User: The target is kynurenine 3-monooxygenase from an uncultured bacterium.

Target sequence: MNLLNNKKVTIIGGGPVGLTMAKLLQQIDIDVTVYERDKDRQARIFGGTLDLHKTSGQEAMKKAGLLKAYYDLALPMGVNIADEKGNILSVQNVTPENRFDNPEINRNDLRAILLNSLENDTVIWDRKLVMLEPDKEKWTLTFEDKPSETADLVIIDSACASLP

Starting minibinder: MVVVMTEDGLVLFLDPSTEDFEEQIEEVREALEPFGVDDPVREAILVVMKMAADESPGEYDPEERRRS

Structure prediction before any mutation:
């Protein structure tokens, strides 16, 4: 079926990209674990909101079966494009036809949508990766003040680029 | 986003704003060749790479396209 069948996949980083990757892999029955450096599920993500676009992030959410959940919590936004003098060059008000083009969602709401969709115990919290080493045909992951783990494949979310 | 393929491929997407970001993307595409065009693992990785651009649009500048 696929090259990851019977392999253990580890994702480093529980941001939107890492969690969406975990969801998509679980949908095809791949064994996946996510390690996140935040202490627990209640930790707040700083950085405000983001908007997913139809040909990119919304496509990922659609494949994950979560597009409706995203639309339920996101806010449709109009667009005013202005030059540096403040002159309005373009105005696009929210309409029934464009309300889902790129609505904005709070990052914590998006994390909750994704976390609620994952199998129980998929995310292991309080895990800061400090070293990644090849070990024969596997990888050894070393976490700060935690036991090491192994994985056949490691996916690292660049938003968690605190790696050495 | 960093994608680590099986025993031959640790592919790191460490920072979209780096000079070697396009090389990192190409390494991912090469590592995905064994999956084929319609393989769901390949599609999952590629669509999540697109999502990463939404998360940090001002830091990603593929080729000569720029965001202000």
């Amino acid at each position: 079926m696929n090259l990851l069948n019977n392999k253990k996949v580890t994702i480093i980083g529980g941001g939107p990209v890492g969690l969406t990757m975990a969801k998509l892999l679980q949908q095809i029955d791949i064994d996946v674990t996510v390690y996140e450096r935040d202490k627990d599920r209640q930790a707040r993500i700083f950085g405000g909101t983001l908007d997913l676009h139809k040909t990119s992030g919304q496509e990922a959410m659609k494949k994950a079966g979560l597009l409706k959940a995203y639309y339920d919590l996101a806010l449709p936004m109009g667009v005013n494009i202005a030059d540096e003098k403040g002159n309005i060059l373009s105005v696009q008000n929210v309409t029934p036809e464009n309300r889902f083009d790129n609505p904005e969602i709070n990052r914590n709401d998006l994390r909750a949508i994704l976390l609620n969709s994952l199998e129980n115990d998929t995310v292991i919290w309080d895990r800061k990766l400090v070293m990644l080493e090849p070990d024969k045909e596997k990888w050894t992951l070393t976490f700060e003040d935690k036991p090491s783990e192994t994985a056949d494949l490691v996916i690292i979310d660049s938003a968690c680029a605190s790696l050495p | 986003m960093v994608v680590v393929m099986t025993e031959d491929g640790l592919v790191l997407f460490l920072d979209p704003s780096t000079e070697d970001f396009e090389e990192q993307i190409e390494e991912v595409r090469e590592a995905l060749e064994p999956f084929g065009v319609d393989d769901p693992v390949r599609e999952a990785i590629l669509v999540v790479m697109k999502m990463a651009a939404d998360e940090s649009p001002g830091e990603y500048d593929p080729e000569e396209r720029r965001r202000s």

Model: All structures and binding effects here are model predictions, so experiments might show otherwise.

User: Binder strand residues V4 and L10 graze target V154. If the design acquires V4D/L10A, which direction would binding move?

Model: Probably nowhere in the predictions, so the starting design stays. The pose shifts, and A10 forms backbone hydrogen bonds with target D152 and V154, perhaps offset by binder F35 leaving target L4.

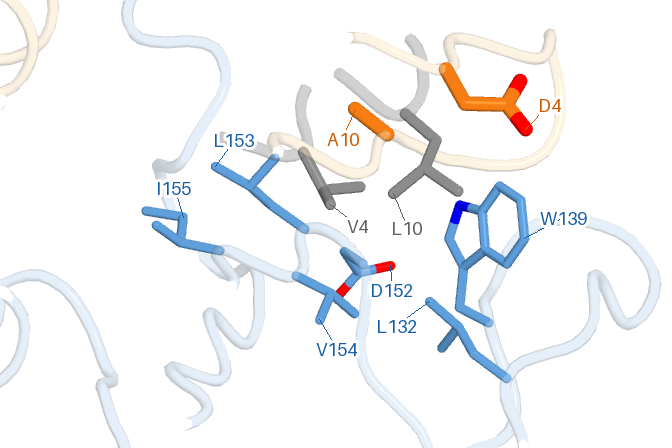
V4D/L10A near target W139, D152 and V154, with old side chains gray, new ones orange and target residues blue. Here and below, any dashes link polar atoms that lie close in one sampled model; the text follows the consensus of the predictions, so the two can differ.

User: Binder strand residue V3 brushes target V154 and I155, and loop residue E7 brushes target E137. What's the effect of V3T/E7P?

Model: Positive, as modelled, and both are kept. In a shifted pose, T3 pairs its backbone with target I156 and P7 rests against target D152. Better strand pairing may explain the gain, though neither substitution is isolated.

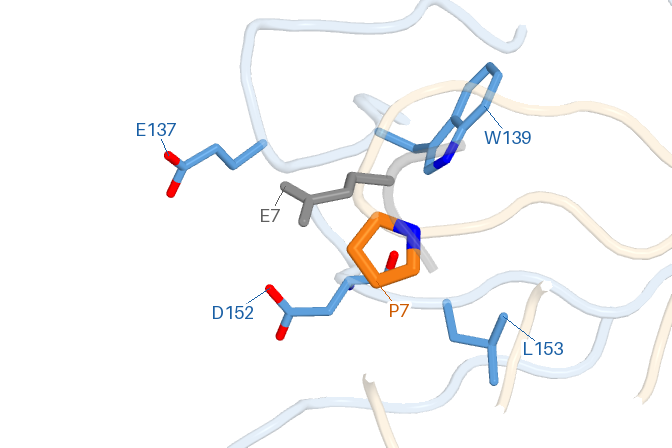
E7P near target E137 and D152.

User: Binder T3 has that backbone bond, and P40 in the second helix meets target I28. Summarise the consequence of T3L/P40V.

Model: Essentially unaltered predicted binding, so neither is adopted. L3 keeps the bond and adds contact with target I156, while V40 still meets target I28. Backbone pairing apparently tolerates either side chain at position 3.

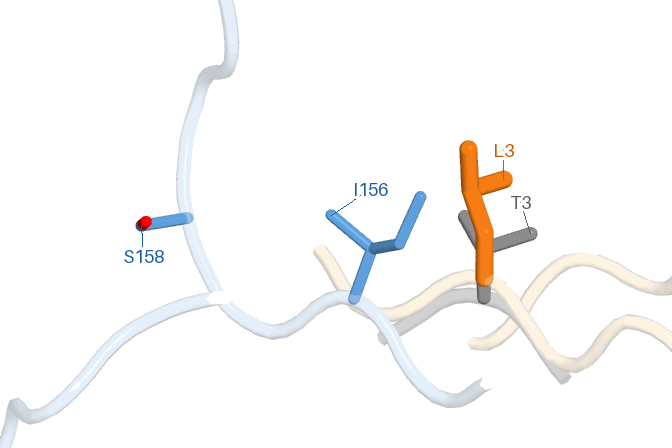
T3L beside target I156 and S158.

User: In that binder helix, M51 touches target P16, T20, L52, G57 and A60, and E55 touches target P16. Would M51N/E55P be a step backward?

Model: No, the prediction is more like standing still, and the pair is dropped. The pose shifts, leaving N51 against target S56 and P55 without a steady partner. Removing a negative charge near target D157 might offset the lost packing.

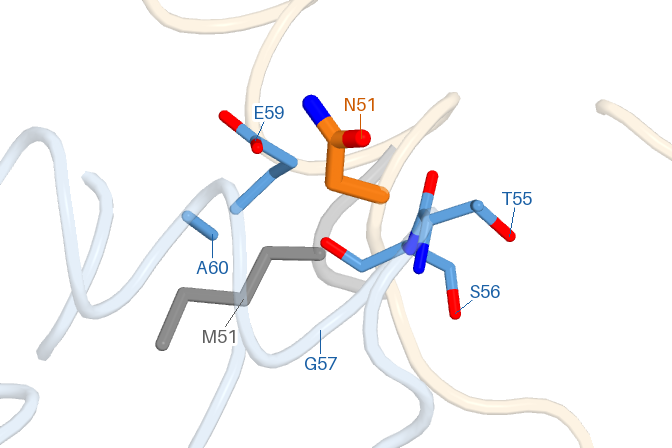
M51N near target S56 and G57, with the old binder laid onto the new pose.

User: Binder T3 pairs with target I156, and M5 nestles among target L132, W139, V154 and I156. Would you expect T3L/M5F to loosen the hold?

Model: No, the modelled hold is about the same, so neither stays. L3 reaches target L163, and F5 keeps methionine's partners, suggesting this hydrophobic patch also accepts a ring.

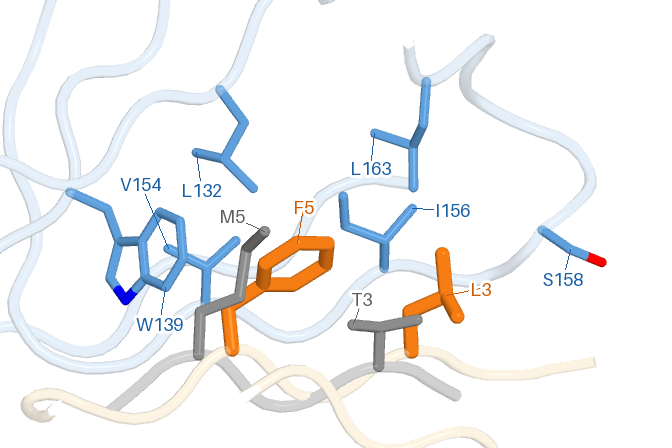
T3L/M5F among target W139, I156 and L163.

User: Binder V2 lightly touches target V17, I155 and I156, while M5 occupies that patch. Briefly: V2I/M5Y and binding?

Model: Improves it, by prediction, making this the best design so far. I2 settles against target V17, while Y5 retains the patch contacts. Isoleucine's extra carbon may fill a gap, but the pair shares the credit.

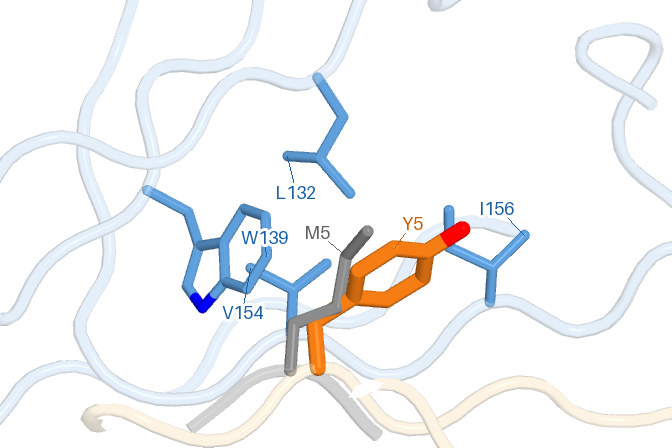
M5Y among target L132, W139, V154 and I156.

User: Binder loop residue D8 has no steady partner, and helix residue I45 lies against target M21. With D8G/I45V, which way would binding move?

Model: Downward, the predictions say, so both are discarded. The pose shifts, V45 loses steady contact, and binder V48 leaves target L24. Valine may be too short, though glycine could also loosen the loop.

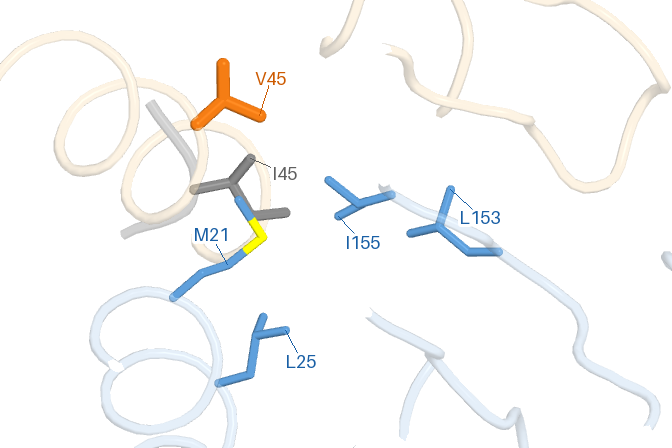
I45V near target M21 and I155.

User: In the binder's tail, Y60 skims target G47 and R107, and S68 skims target G78. What does Y60Q/S68N do?

Model: Neutral, as computed, and neither is kept. Neither new residue finds a steady partner, suggesting little was at stake.

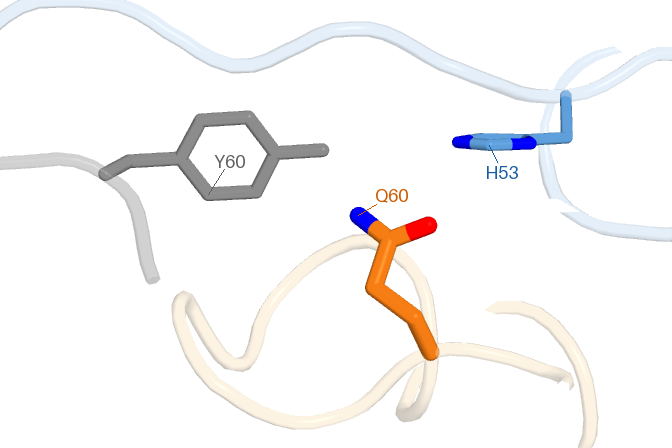
Y60Q near target H53, with the old binder laid onto the new pose.

User: Binder R67 and S68 graze target M77 and G78, respectively. How would you summarise R67I/S68A?

Model: Little change in expected binding, so the design stays. Both new residues only brush target A82, probably too lightly to matter.

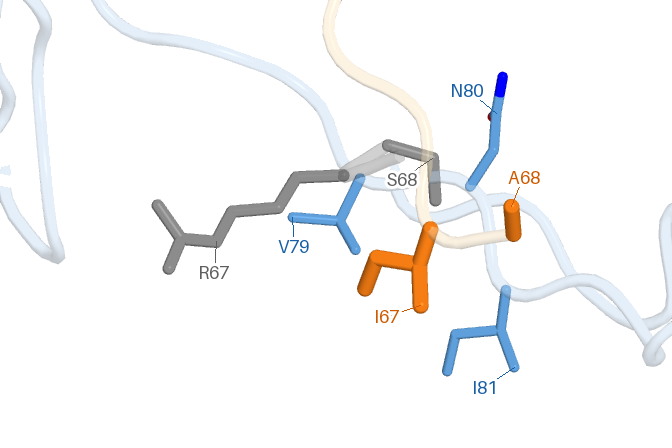
R67I/S68A near target V79, N80 and I81, with the old binder laid onto the new pose.

User: Binder E55 touches target P16 near target D157, binder S56 lacks a steady partner, and binder R65 forms a salt bridge with target E104. Is E55K/S56H/R65E a step backward?

Model: Yes, predicted binding worsens, and the set is dropped. In a shifted pose, H56 meets target L50, but K55 and E65 make only glancing contacts. Losing the bridge and some helix packing may outweigh relieving the charge repulsion.

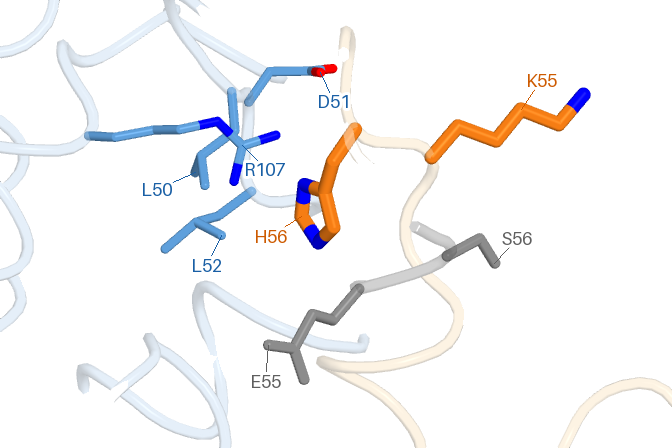
E55K/S56H near target L50, D51 and R107, with the old binder laid onto the new pose.

User: Binder Y5 fills the patch around target W139, and R65 bridges to target E104. Would Y5M/R65K loosen the hold?

Model: No, the computed hold barely changes, and Y5 and R65 stay. M5 keeps the same partners while K65 loses the bridge, so neither tyrosine nor that bridge seems essential.

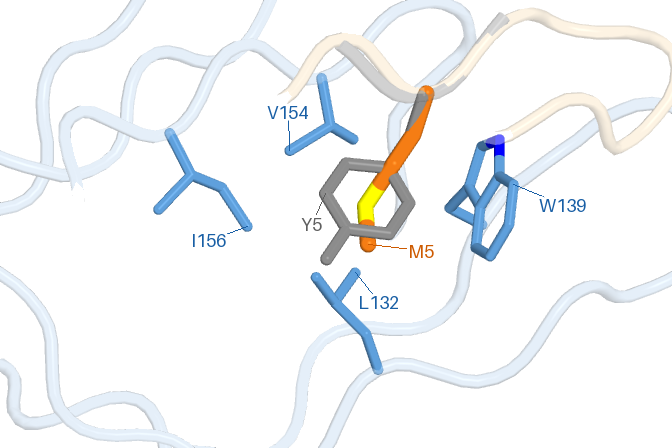
Y5M among target L132, W139 and I156.

User: Binder helix residues A44 and I45 rest on target L24 and M21, respectively. Briefly: A44G/I45Q and binding?

Model: Impairs it severely, by prediction, so both are rejected. No reliable pose emerges to show new contacts. Glycine may destabilise the helix, and polar glutamine probably suits this greasy surface poorly.

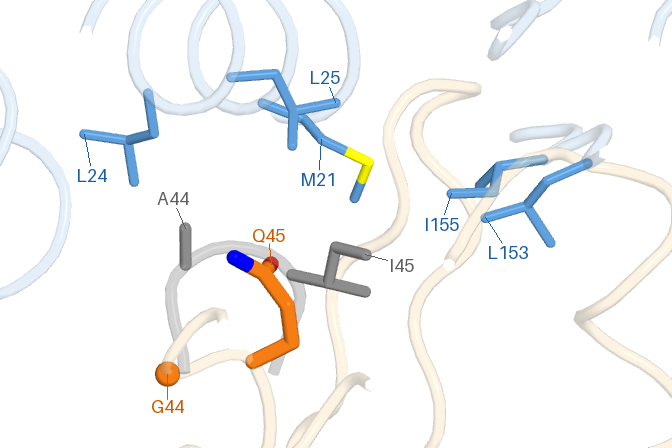
A44G/I45Q near target M21 and L24, with the variant laid onto the earlier design's pose.

User: Binder P7 touches target D152, and helix residue V41 touches target I28. Where would P7H/V41M move binding?

Model: Downward, as modelled, so neither is kept. H7 forms a backbone bond with target D152, and M41 reaches target L25 and I30. Binder M51 loses target V17, but the contacts don't clearly explain the decline.

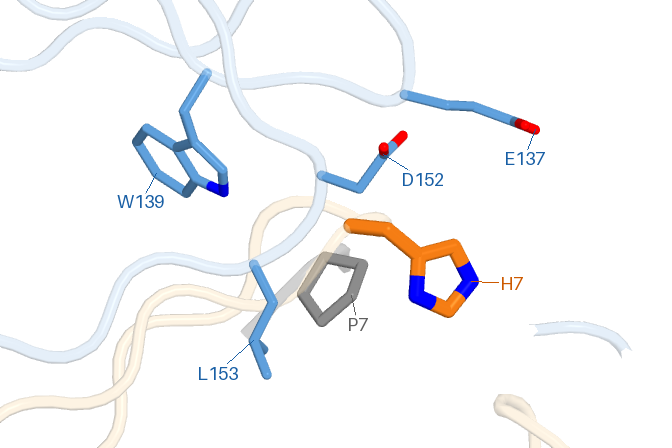
P7H near target W139 and D152.

User: Binder loop residue D38 grazes target M1 and N2, helix residue V48 contacts target V17, T20, M21 and L24, and Y60 skims target R107. What's the effect of D38P/V48A/Y60Q?

Model: Strongly positive in the predictions, and all three carry forward. P38 meets target L3, A48 keeps target T20 and M21, and Q60 remains peripheral. Proline may steady the loop while alanine lets the helix sit closer, but this round cannot separate them.

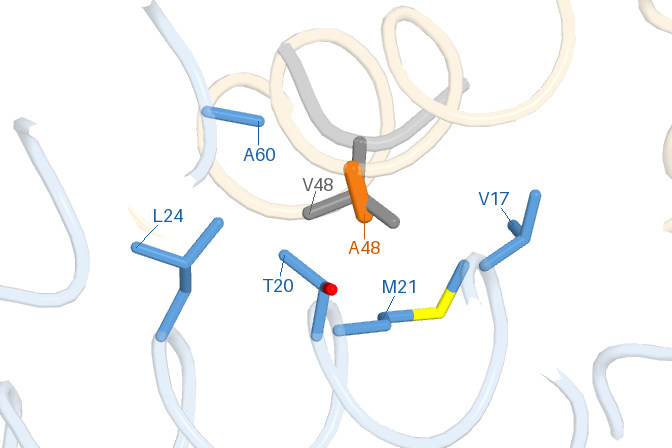
V48A facing target V17, T20, M21 and L24.

User: Binder L10 brushes target W139, V41 now contacts target L25 and I30, and loop residue P57 has no steady partner. Summarise L10G/V41I/P57E.

Model: Reduced predicted binding, so the set is discarded. I41 adds target L4, G10 still brushes target W139, and E57 grazes target H53. These contacts don't explain the loss; glycine might weaken the binder's second strand.

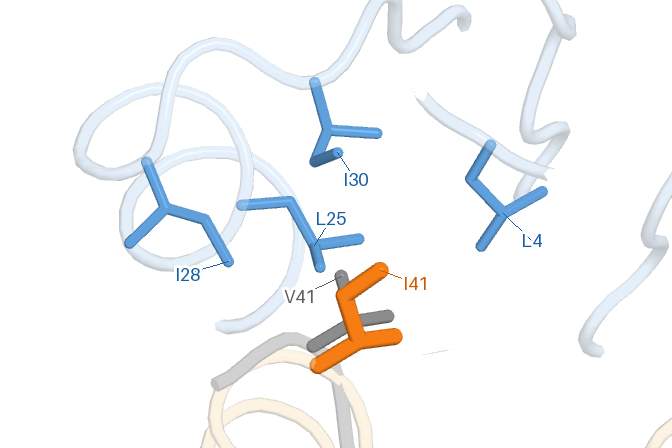
V41I among target L4, L25 and I30.

User: Binder V4 skims target L153 and V154, and loop residue V37 leans on target L4. Would V4L/V37M set the binder back?

Model: No, it is predicted to stand still, so neither stays. Binder L4 makes only light contact. M37 reaches target N2, I28 and I30 as binder V41 loses target I30, possibly an even trade.

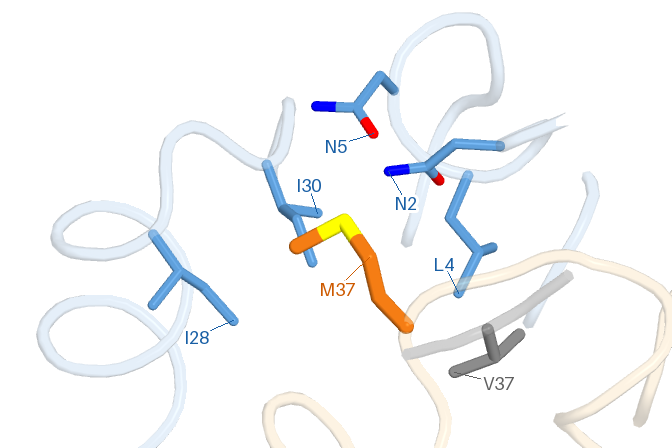
V37M near target N2, I28 and I30.

User: Binder P7 and P38 rest against target D152 and L3, respectively. Would you expect P7R/P38V to loosen the hold?

Model: Yes, the modelled hold loosens, so the prolines remain. R7 only skims target E137, W139 and D152, and V38 loses steady contact. The proline rings may supply both packing and loop rigidity.

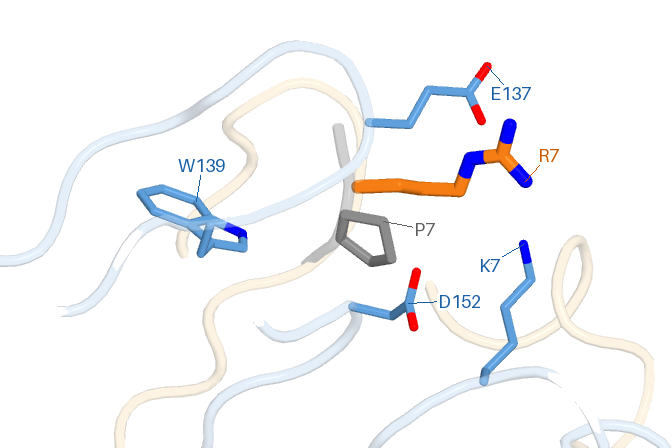
P7R near target E137, W139 and D152.

User: Binder strand residue T6 has a backbone hydrogen bond to target W139, and P40 now just grazes target I28. Briefly: T6L/P40R and binding?

Model: Improves it, as computed, and both are kept. L6 retains the bond, R40 lies against target I28, and binder V4 and V11 gain target I155 and W139, respectively. Snugger strands and arginine's long aliphatic stem may both help.

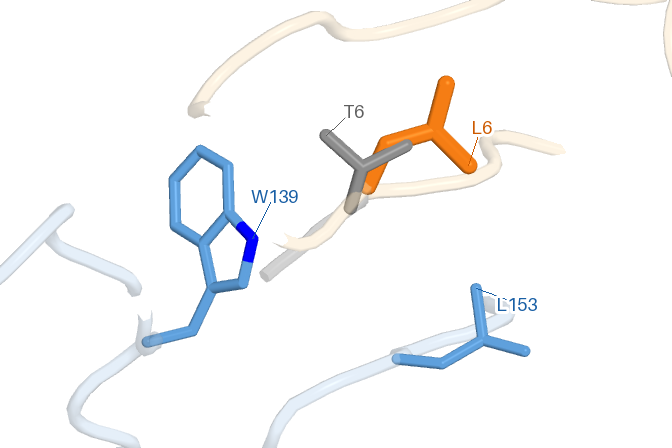
T6L beside target W139 and L153.

User: Binder Y5 sits by target W139, R40 meets target I28, and helix residue A53 brushes target S56. Which direction would Y5M/R40F/A53R move binding?

Model: Sharply downward, by prediction, so the set is rejected. M5 and F40 keep their predecessors' partners and R53 finds no steady one, while binder V4 loses target I155 and binder V41 loses target I28 and I30. Since Y5M is tolerated alongside R65K, the other two substitutions are likelier causes, though neither is isolated.

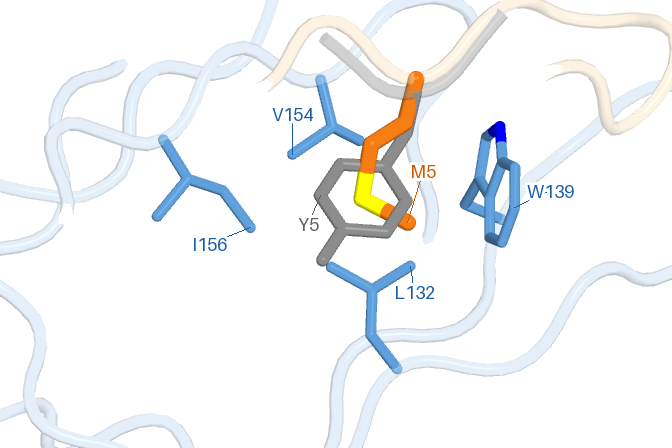
Y5M amid target L132, W139, V154 and I156.

User: Which design is best overall?

Model: The one carrying V2I/V3T/M5Y/T6L/E7P/D38P/P40R/V48A/Y60Q. It is predicted to bind far better than the start, with a confidently modelled interface.

Final sequence: MITVYLPDGLVLFLDPSTEDFEEQIEEVREALEPFGVPDRVREAILVAMKMAADESPGEQDPEERRRS

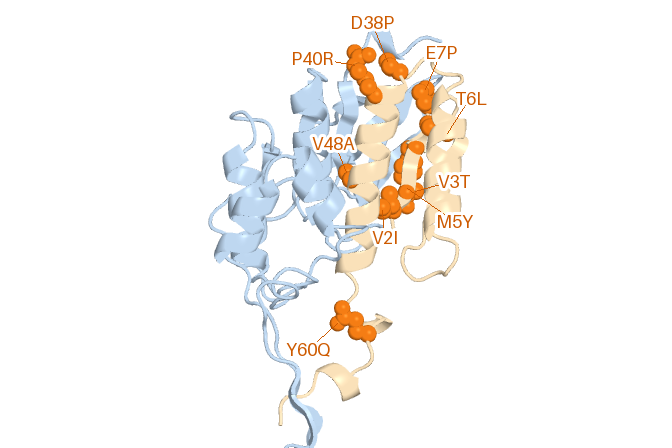
The final complex, with the target pale blue, the binder pale orange and side chains that differ from the start as orange spheres.

User: What does this target want from a binder?

Model: The predictions favor a strand and a helix working together. On the strand, binder positions 1, 3 and 5 pair their backbones with target S158, I156 and V154. Position 5 suits a large hydrophobic or aromatic side chain against target L132 and W139, with methionine, phenylalanine and tyrosine all tolerated.

On the helix, they favor a nonpolar face of matched sizes: binder V41 by target I28 and I30, small A44 and A48 by target L24 and T20, and bulkier I45 against target M21. Binder M51 lies by target P16 and L52, though it appears replaceable. At the polar edge, binder D54 hydrogen bonds to target H53, S56 and G57, and binder K50 bridges to target E59.

They also favor prolines at binder positions 7 and 38, and leucine at 6 together with arginine at 40. They disfavor combinations that introduce glycine, shorten I45 or make it polar, enlarge V41, reverse the charges at 55 and 65, or pair F40 with R53. Each of these preferences is inferred from substitutions made in groups.